Client: The target is a nucleotidyltransferase from Campylobacterales, with this sequence: MNNQILEKLKQLKPRIKNEGFELIGVFGSFARNEEKPTSDIDILYQIKDTKEYLKKYSGWNSITHIIEIKELLKKELNRNIDFVDKSSLDSIASKYIKKDLIYV

The starting nanobody, numbered sequentially along its chain, is: QVQLQESGGGLVQAGGSLRLSCAASGSTGSVHLMGWYRQAPGKLRELVAAIHIFGGTKYADSVKGRFTISRDNAKNTVYLQMNSLKAEDTAVYYCNAFSLRDSVFNEYWGQGTQVTVSS

The predicted pose of the binder on its target:
Amino acid sequence: MNNQILEKLKQLKPRIKNEGFELIGVFGSFARNEEKPTSDIDILYQIKDTKEYLKKYSGWNSITHIIEIKELLKKELNRNIDFVDKSSLDSIASKYIKKDLIYV
Amino acid sequence: QVQLQESGGGLVQAGGSLRLSCAASGSTGSVHLMGWYRQAPGKLRELVAAIHIFGGTKYADSVKGRFTISRDNAKNTVYLQMNSLKAEDTAVYYCNAFSLRDSVFNEYWGQGTQVTVSS
């Protein structure tokens, strides 16, 4: 199960990177093998150069673009997605997530 | 740092109307997009409607002409007016917000409110 999701994410990683998003890994219930049939997949990402990204995807287009990536992931994985910007994490959340993180 | 509080769900007859509200509080100055998603049992969560801070809107095809999203800037509140309700509109409706602050993206969700449309 985790292996199937991880392999699909690894296959998608280059395509998503071409869109400006680096997939880092999976955390939460899926990473701990505690997921239920209705569980969301928690995916950590980053944008290495957000200023360059925002030049290409100005204003509201950047948010629409993130939503499109989430929809792609949802369709490909057939699961609801929690798509988390690494830069949005405080130090406590980052420490907690790193304990569980399965890298893609 | 953005909290979303939903209200207005409930039971309604087909053909009826409901108005959902979602009040945003906290660090709302960087919220660029607010909207509504819904999830019916056994289905994935789907976008219903979204409104940008400058007034642009987007709707799912299944609700166009029946639902209207709007924003009250003074109250930091978005509304979803749902008219001509159908059984297929039955779902948990979730408020959603996206913020961009200091080049950091954050997404926020409400707890969800049940909408049930009876025949």

Consultant: Every structure and outcome here is computed, and none reflects a measured affinity.

Client: What happens when the binder's Phe105, in CDR3, goes to Tyr?

Consultant: That is predicted to destabilize the complex severely. Phe105 rests against the target's Ile47, Ser62, Ile63 and Ile66, and its backbone hydrogen-bonds to Asp85. With the added hydroxyl, no reliable binding mode emerges, so there are no new contacts to explain the loss. The starting design remains the template, the best so far, on which edits are made.

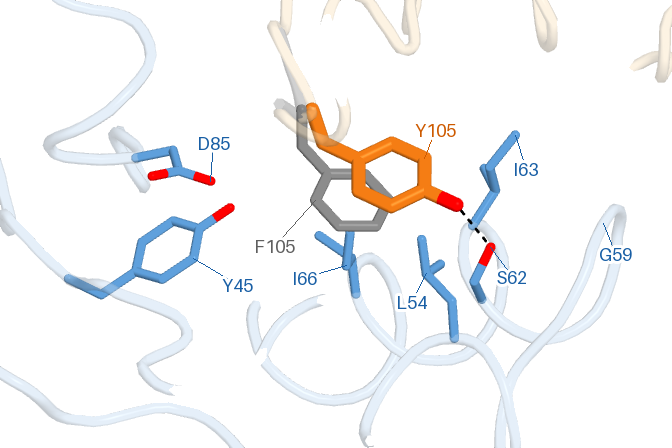
Phe105 to Tyr near the target's Ser62, Ile63 and Ile66, with the old side chain gray, the new one orange and target residues blue. In every panel, a dashed line is a polar contact in that particular model; the text follows the consensus of the predictions, so the two can differ.

Client: And Phe105 to Tyr together with Leu100 to Phe, also in CDR3?

Consultant: The pair underperforms in silico, though less than Tyr105 alone. Tyr105 hydrogen-bonds to the target's Ser62 but gives up Ile47 and Asp85, while Phe100 loses leucine's hold on Leu54. The binder's Leu33 and Lys58 reach the target's Trp60, and its Ser103 leaves Thr50, suggesting a shifted fit.

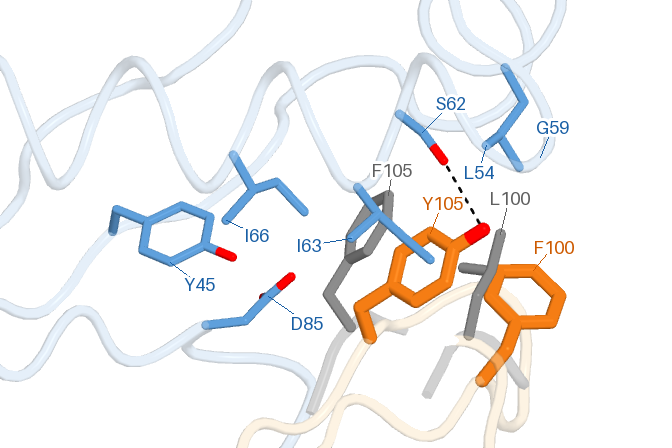
Leu100 to Phe and Phe105 to Tyr, with the target's Leu54, Ser62 and Ile66.

Client: What about Phe98 to Met and Glu107 to Arg, both in CDR3?

Consultant: They underperform badly in silico, leaving the binder's placement uncertain. In the template, Phe98 covers the target's helical Ile63, Ile66 and Ile67, and Glu107 forms a salt bridge with Lys70. Losing the ring could hurt, as could facing lysine with another positive charge.

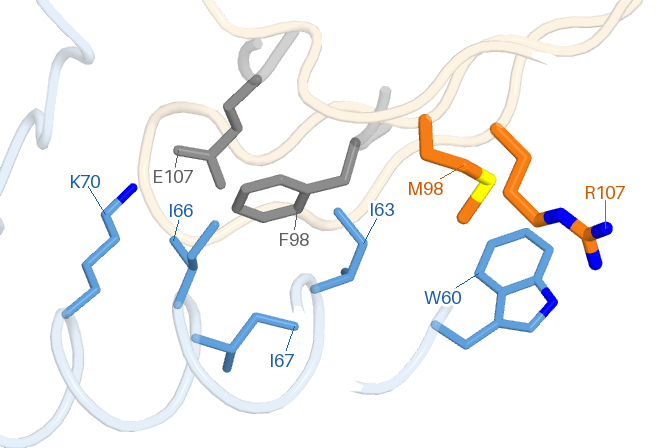
Phe98 to Met and Glu107 to Arg, with the target's Ile63, Ile66, Ile67 and Lys70.

Client: Suppose CDR3 takes Val104 to Ser and Phe105 to His.

Consultant: A large destabilization is predicted, with no dependable docking. Val104 lies against the target's Ser87 and Ser88, and Phe105 among isoleucines. Both replacements are more polar and probably bury less well, but their effects can't be separated.

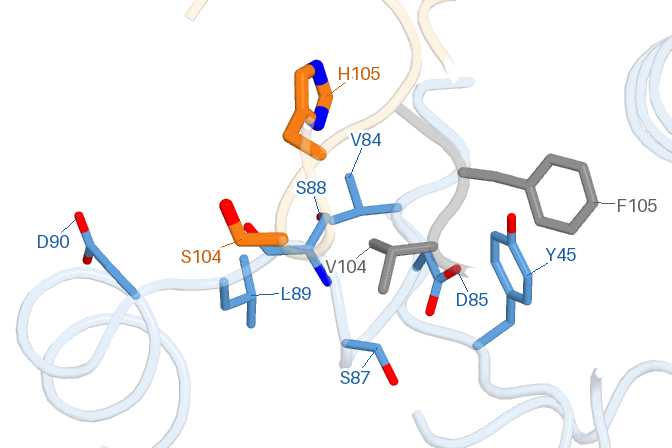
Val104 to Ser and Phe105 to His, overlaid on the template's pose near the target's Asp85, Ser87 and Ser88.

Client: How does Glu107 to Gly fare alone?

Consultant: In silico it underperforms by a wide margin, and the complex is poorly defined. Glycine cannot form the salt bridge to the target's Lys70 and may also loosen CDR3. Either way, the template keeps its glutamate.

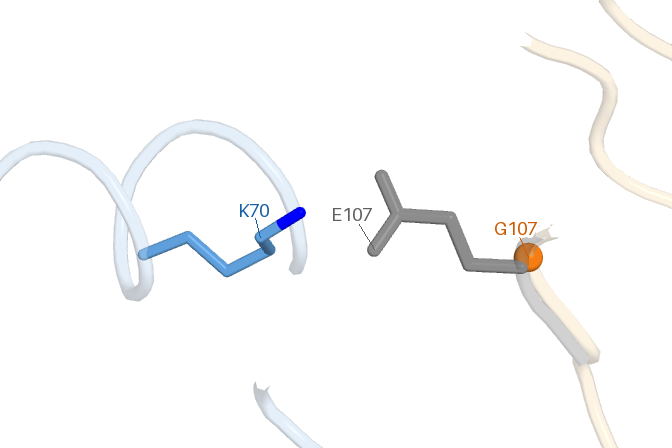
Glu107 to Gly, overlaid on the template's pose beside the target's Lys70.

Client: Take Gly56 to Asn in CDR2, with Leu100 to Phe and Phe105 to Tyr.

Consultant: This design is predicted to destabilize the complex greatly. Gly56 has no consistent target contact, yet adding Asn56 to the earlier Phe100 and Tyr105 pair leaves the binder without a credible position. The contacts don't say why.

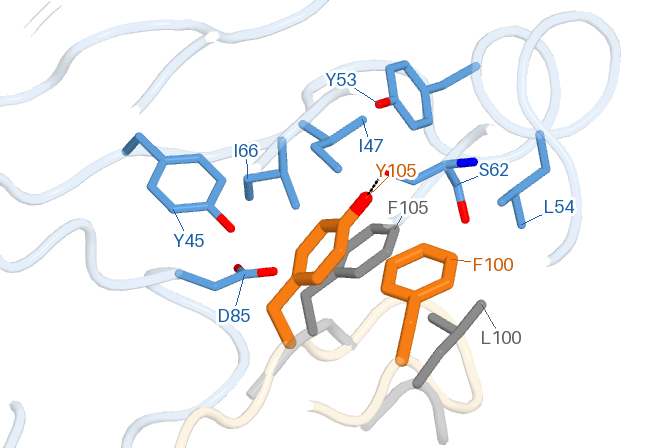
Leu100 to Phe and Phe105 to Tyr, with the target's Tyr53, Leu54, Ser62 and Ile66.

Client: What does Phe98 to Glu do?

Consultant: It underperforms heavily in silico, and no arrangement is trustworthy. The edit swaps a ring lying on the target's Ile63, Ile66 and Ile67 for a carboxylate. Burying charge against hydrocarbon is costly, which probably explains it.

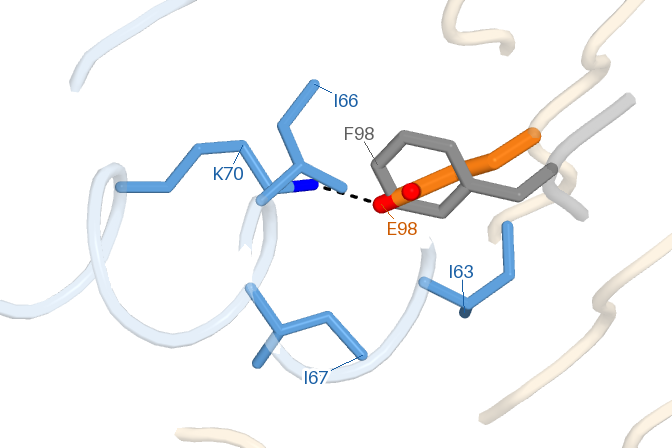
Phe98 to Glu, with the target's Ile63, Ile66, Ile67 and Lys70.

Client: And Phe105 to Trp?

Consultant: Tryptophan is predicted to destabilize the complex. It hydrogen-bonds to the target's Ser62 and still meets Ile63 and Ile66, but loses Ile47 and the backbone bond to Asp85. The binder's Val104 picks up Asp85, while His32 leaves Ile63 and Ser103 leaves Thr50. The bulkier ring may displace its surroundings.

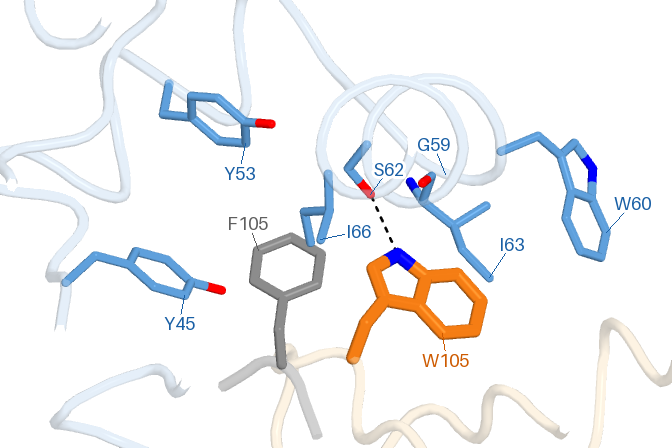
Phe105 to Trp, with the target's Ser62, Ile63 and Ile66.

Client: How about Phe105 to Val?

Consultant: Valine underperforms drastically in silico, giving no convincing bound structure. It is hydrophobic, but probably too short to span the target's Ile47, Ser62, Ile63 and Ile66 as the ring does.

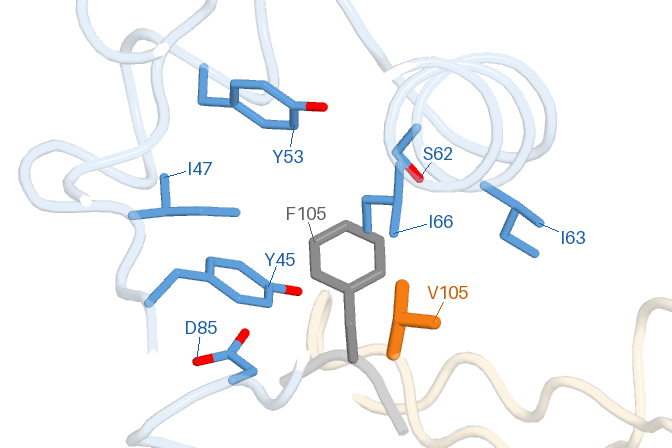
Phe105 to Val, with the target's Ile47, Ser62, Ile63 and Ile66.

Client: What of Gly56 to Asn and Leu100 to Phe, with Asn106 to Arg in CDR3?

Consultant: This combination outperforms the template in silico and replaces it. Asn56 reaches the target's Trp60, Phe100 keeps the Leu54 contact, and the longer Arg106 settles against Ser88, which asparagine only grazes. The binder's Leu33 also gains Trp60, although His32 and Phe105 lose Ile63 and Phe98 loses Ile67. Wider coverage may outweigh those losses, but no single edit can take the credit.

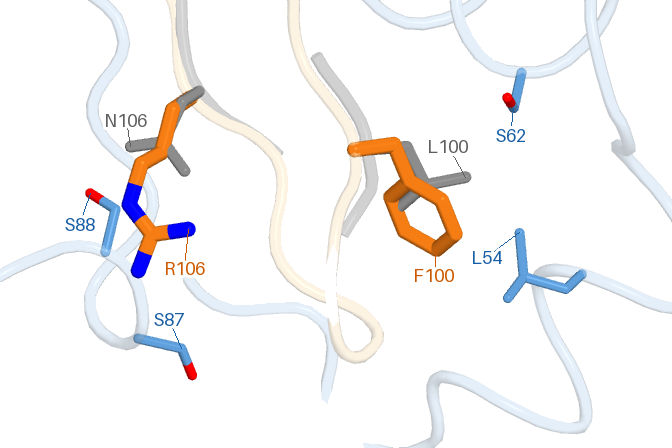
Leu100 to Phe and Asn106 to Arg, with the target's Leu54, Ser87 and Ser88.

Client: From there, what about Lys58 to Trp in CDR2 and Arg106 to Leu?

Consultant: The predicted effect is strongly destabilizing, and the docking becomes unreliable. In the template, Lys58 just brushes the target's Trp60 and Arg106 lies on Ser88. Tryptophan may crowd the first site, or leucine may suit the polar second site poorly. Together they also remove positive charge.

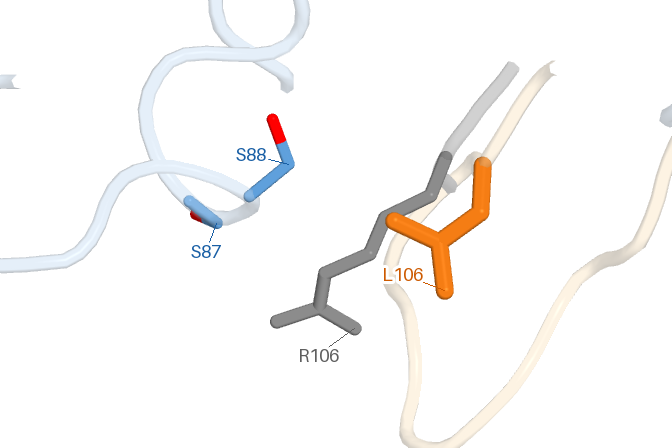
Arg106 to Leu, with the target's Ser87 and Ser88.

Client: And His52 to Asp in CDR2, with Phe105 to Ile?

Consultant: That design underperforms in silico. Asp52 touches the target's Trp60 as histidine does. Ile105 retains Ser62 and Ile66 but drops Ile47, Tyr53 and the backbone bond to Asp85, while the binder's Phe98 trades Ile66 for Ile67. The missing ring is a plausible cause, though it isn't isolated.

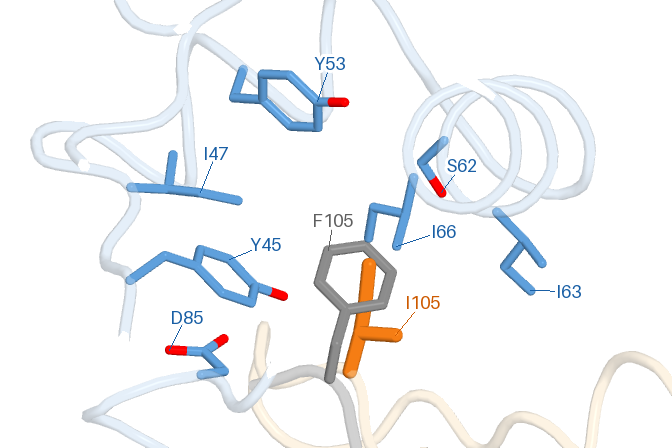
Phe105 to Ile, with the target's Ile47, Tyr53, Ser62 and Ile66.

Client: What does Phe105 to Tyr do on the current template?

Consultant: Here it is predicted to stabilize the complex greatly, and this becomes the template. Tyr105 hydrogen-bonds to the target's Ser62 and packs against Ile63 and Ile66, giving up Ile47, Tyr53 and Asp85. The binder's Phe98 regains Ile67, while Ser103 slips off Thr50.

Client: Why does that differ from the earlier tyrosine designs?

Consultant: The surroundings apparently decide, since the Ser62 bond also appears in a design that underperforms. Only Arg106 separates this sequence from the poorly performing one with Asn56, Phe100 and Tyr105. Arginine may therefore help seat the loop so that tyrosine pays off.

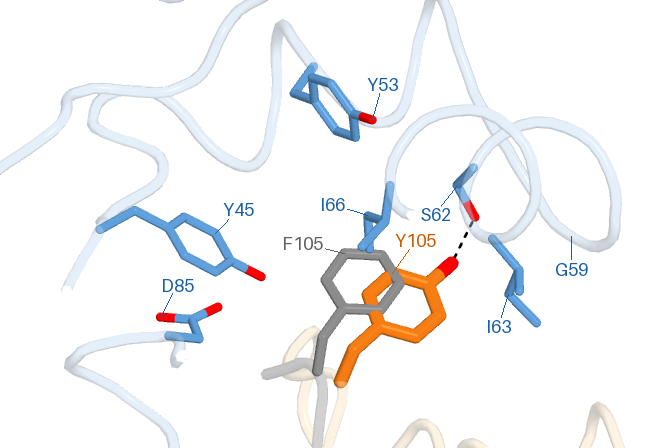
Phe105 to Tyr, with the target's Ser62, Ile63 and Ile66.

Client: How does Asn56 to Phe compare?

Consultant: It underperforms sharply in silico. Phenylalanine still contacts the target's Trp60, and the binder's Val104 gains Asp85, so the contacts don't account for the drop. An aromatic neighbor is evidently no guarantee that a ring will help.

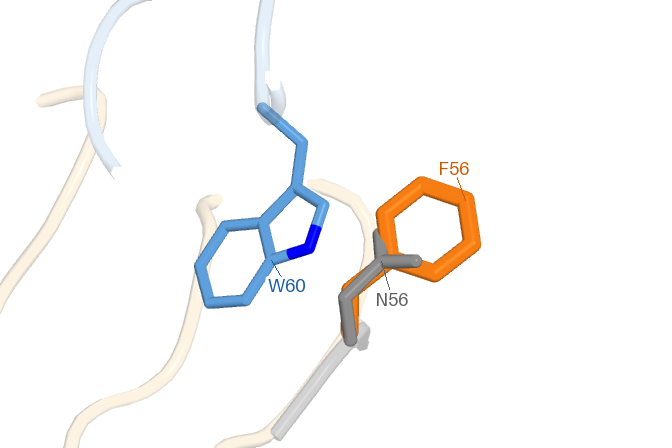
Asn56 to Phe beside the target's Trp60.

Client: Consider Leu33 to Ala in CDR1, with His52 to Asp.

Consultant: Together they are predicted to stabilize the complex, and both carry into the template. Ala33 keeps the target's Ile63 but releases Trp60, which Asp52 still touches. Smaller side chains may give that tryptophan room, though neither edit is tested alone. Asp52 is at least compatible with a gain, which points further toward Ile105 in their earlier pairing.

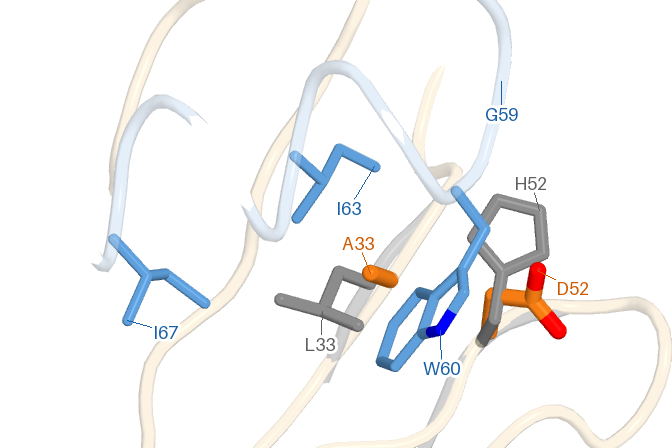
Leu33 to Ala and His52 to Asp, with the target's Trp60 and Ile63.

Client: What about Lys58 to Leu, with Ser99 to Leu and Ser103 to Asp in CDR3?

Consultant: The set underperforms in silico. Leu58 stays on the target's Trp60, and position 99 still has no lasting contact. Asp103 presses more closely on Thr50 and Leu54, and Val104 gains Asp85, but the binder's Phe100 loses Leu54 and Tyr105 loses its Ser62 hydrogen bond. CDR3 seems to trade useful contacts for poorer ones.

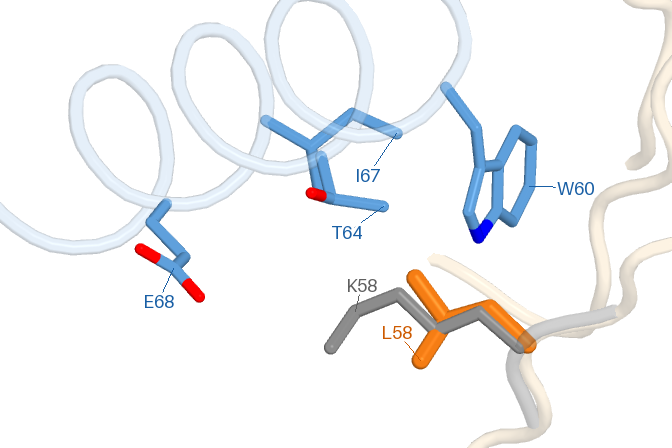
Lys58 to Leu, with the target's Trp60, Thr64 and Ile67.

Client: And Phe98 to Asp, Arg106 to Gly and Glu107 to Pro?

Consultant: These are predicted to destabilize the complex profoundly, with no well-supported binding mode. They remove the ring on the target's isoleucines, the Ser88 contact and the Lys70 salt bridge, and glycine and proline may reshape CDR3. Any of these could contribute.

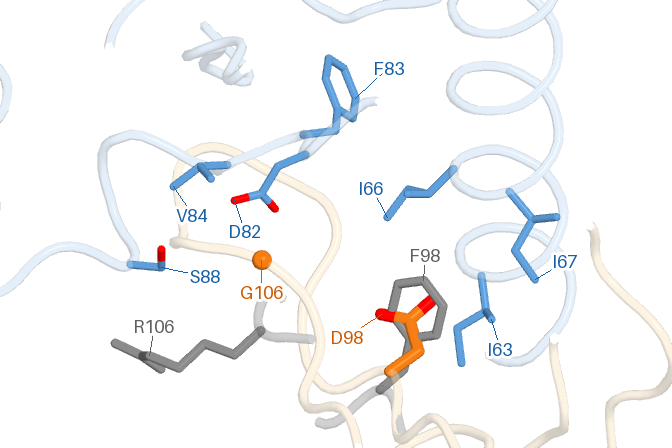
Phe98 to Asp and Arg106 to Gly, overlaid on the template's pose near the target's Ile63, Ile66, Ile67 and Ser88.

Client: Which design is best overall?

Consultant: The one carrying Leu33 to Ala, His52 to Asp, Gly56 to Asn, Leu100 to Phe, Phe105 to Tyr and Asn106 to Arg. It far outperforms the start in silico, with a confidently predicted interface. Its sequence is: QVQLQESGGGLVQAGGSLRLSCAASGSTGSVHAMGWYRQAPGKLRELVAAIDIFGNTKYADSVKGRFTISRDNAKNTVYLQMNSLKAEDTAVYYCNAFSFRDSVYREYWGQGTQVTVSS

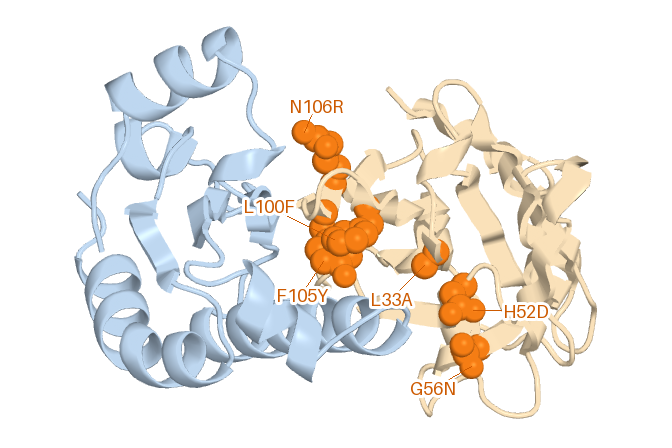
The whole final complex, with the target pale blue, the binder pale orange and the side chains that differ from the start as orange spheres.

Client: So what does this target want from a binder?

Consultant: The predictions favor aromatic CDR3 side chains on its helical surface: the binder's Phe98 over the target's Ile63, Ile66 and Ile67, Phe100 on Leu54, and a six-membered ring at 105. Tyrosine there, bonded to Ser62, is favored only in designs that also carry Arg106. Around this core, they favor keeping the binder's Glu107 opposite Lys70, and Val104 and Arg106 against Ser88.

The target's Trp60 is best met, in these models, by the binder's polar Asp52, Asn56 and Lys58, with a small Ala33 nearby. The framework supplies another patch, never edited here: Gln39 hydrogen-bonds to the target's Asn80, Leu44 lies against Lys74, Asn78 and Arg79, and Arg45 forms a salt bridge with Asp40.

The predictions argue against acid at binder position 98, losing the acid at 107, smaller side chains or tryptophan at 105, and phenylalanine at 56. They also favor judging each edit among its neighbors, since the same substitution can hurt one template and help another.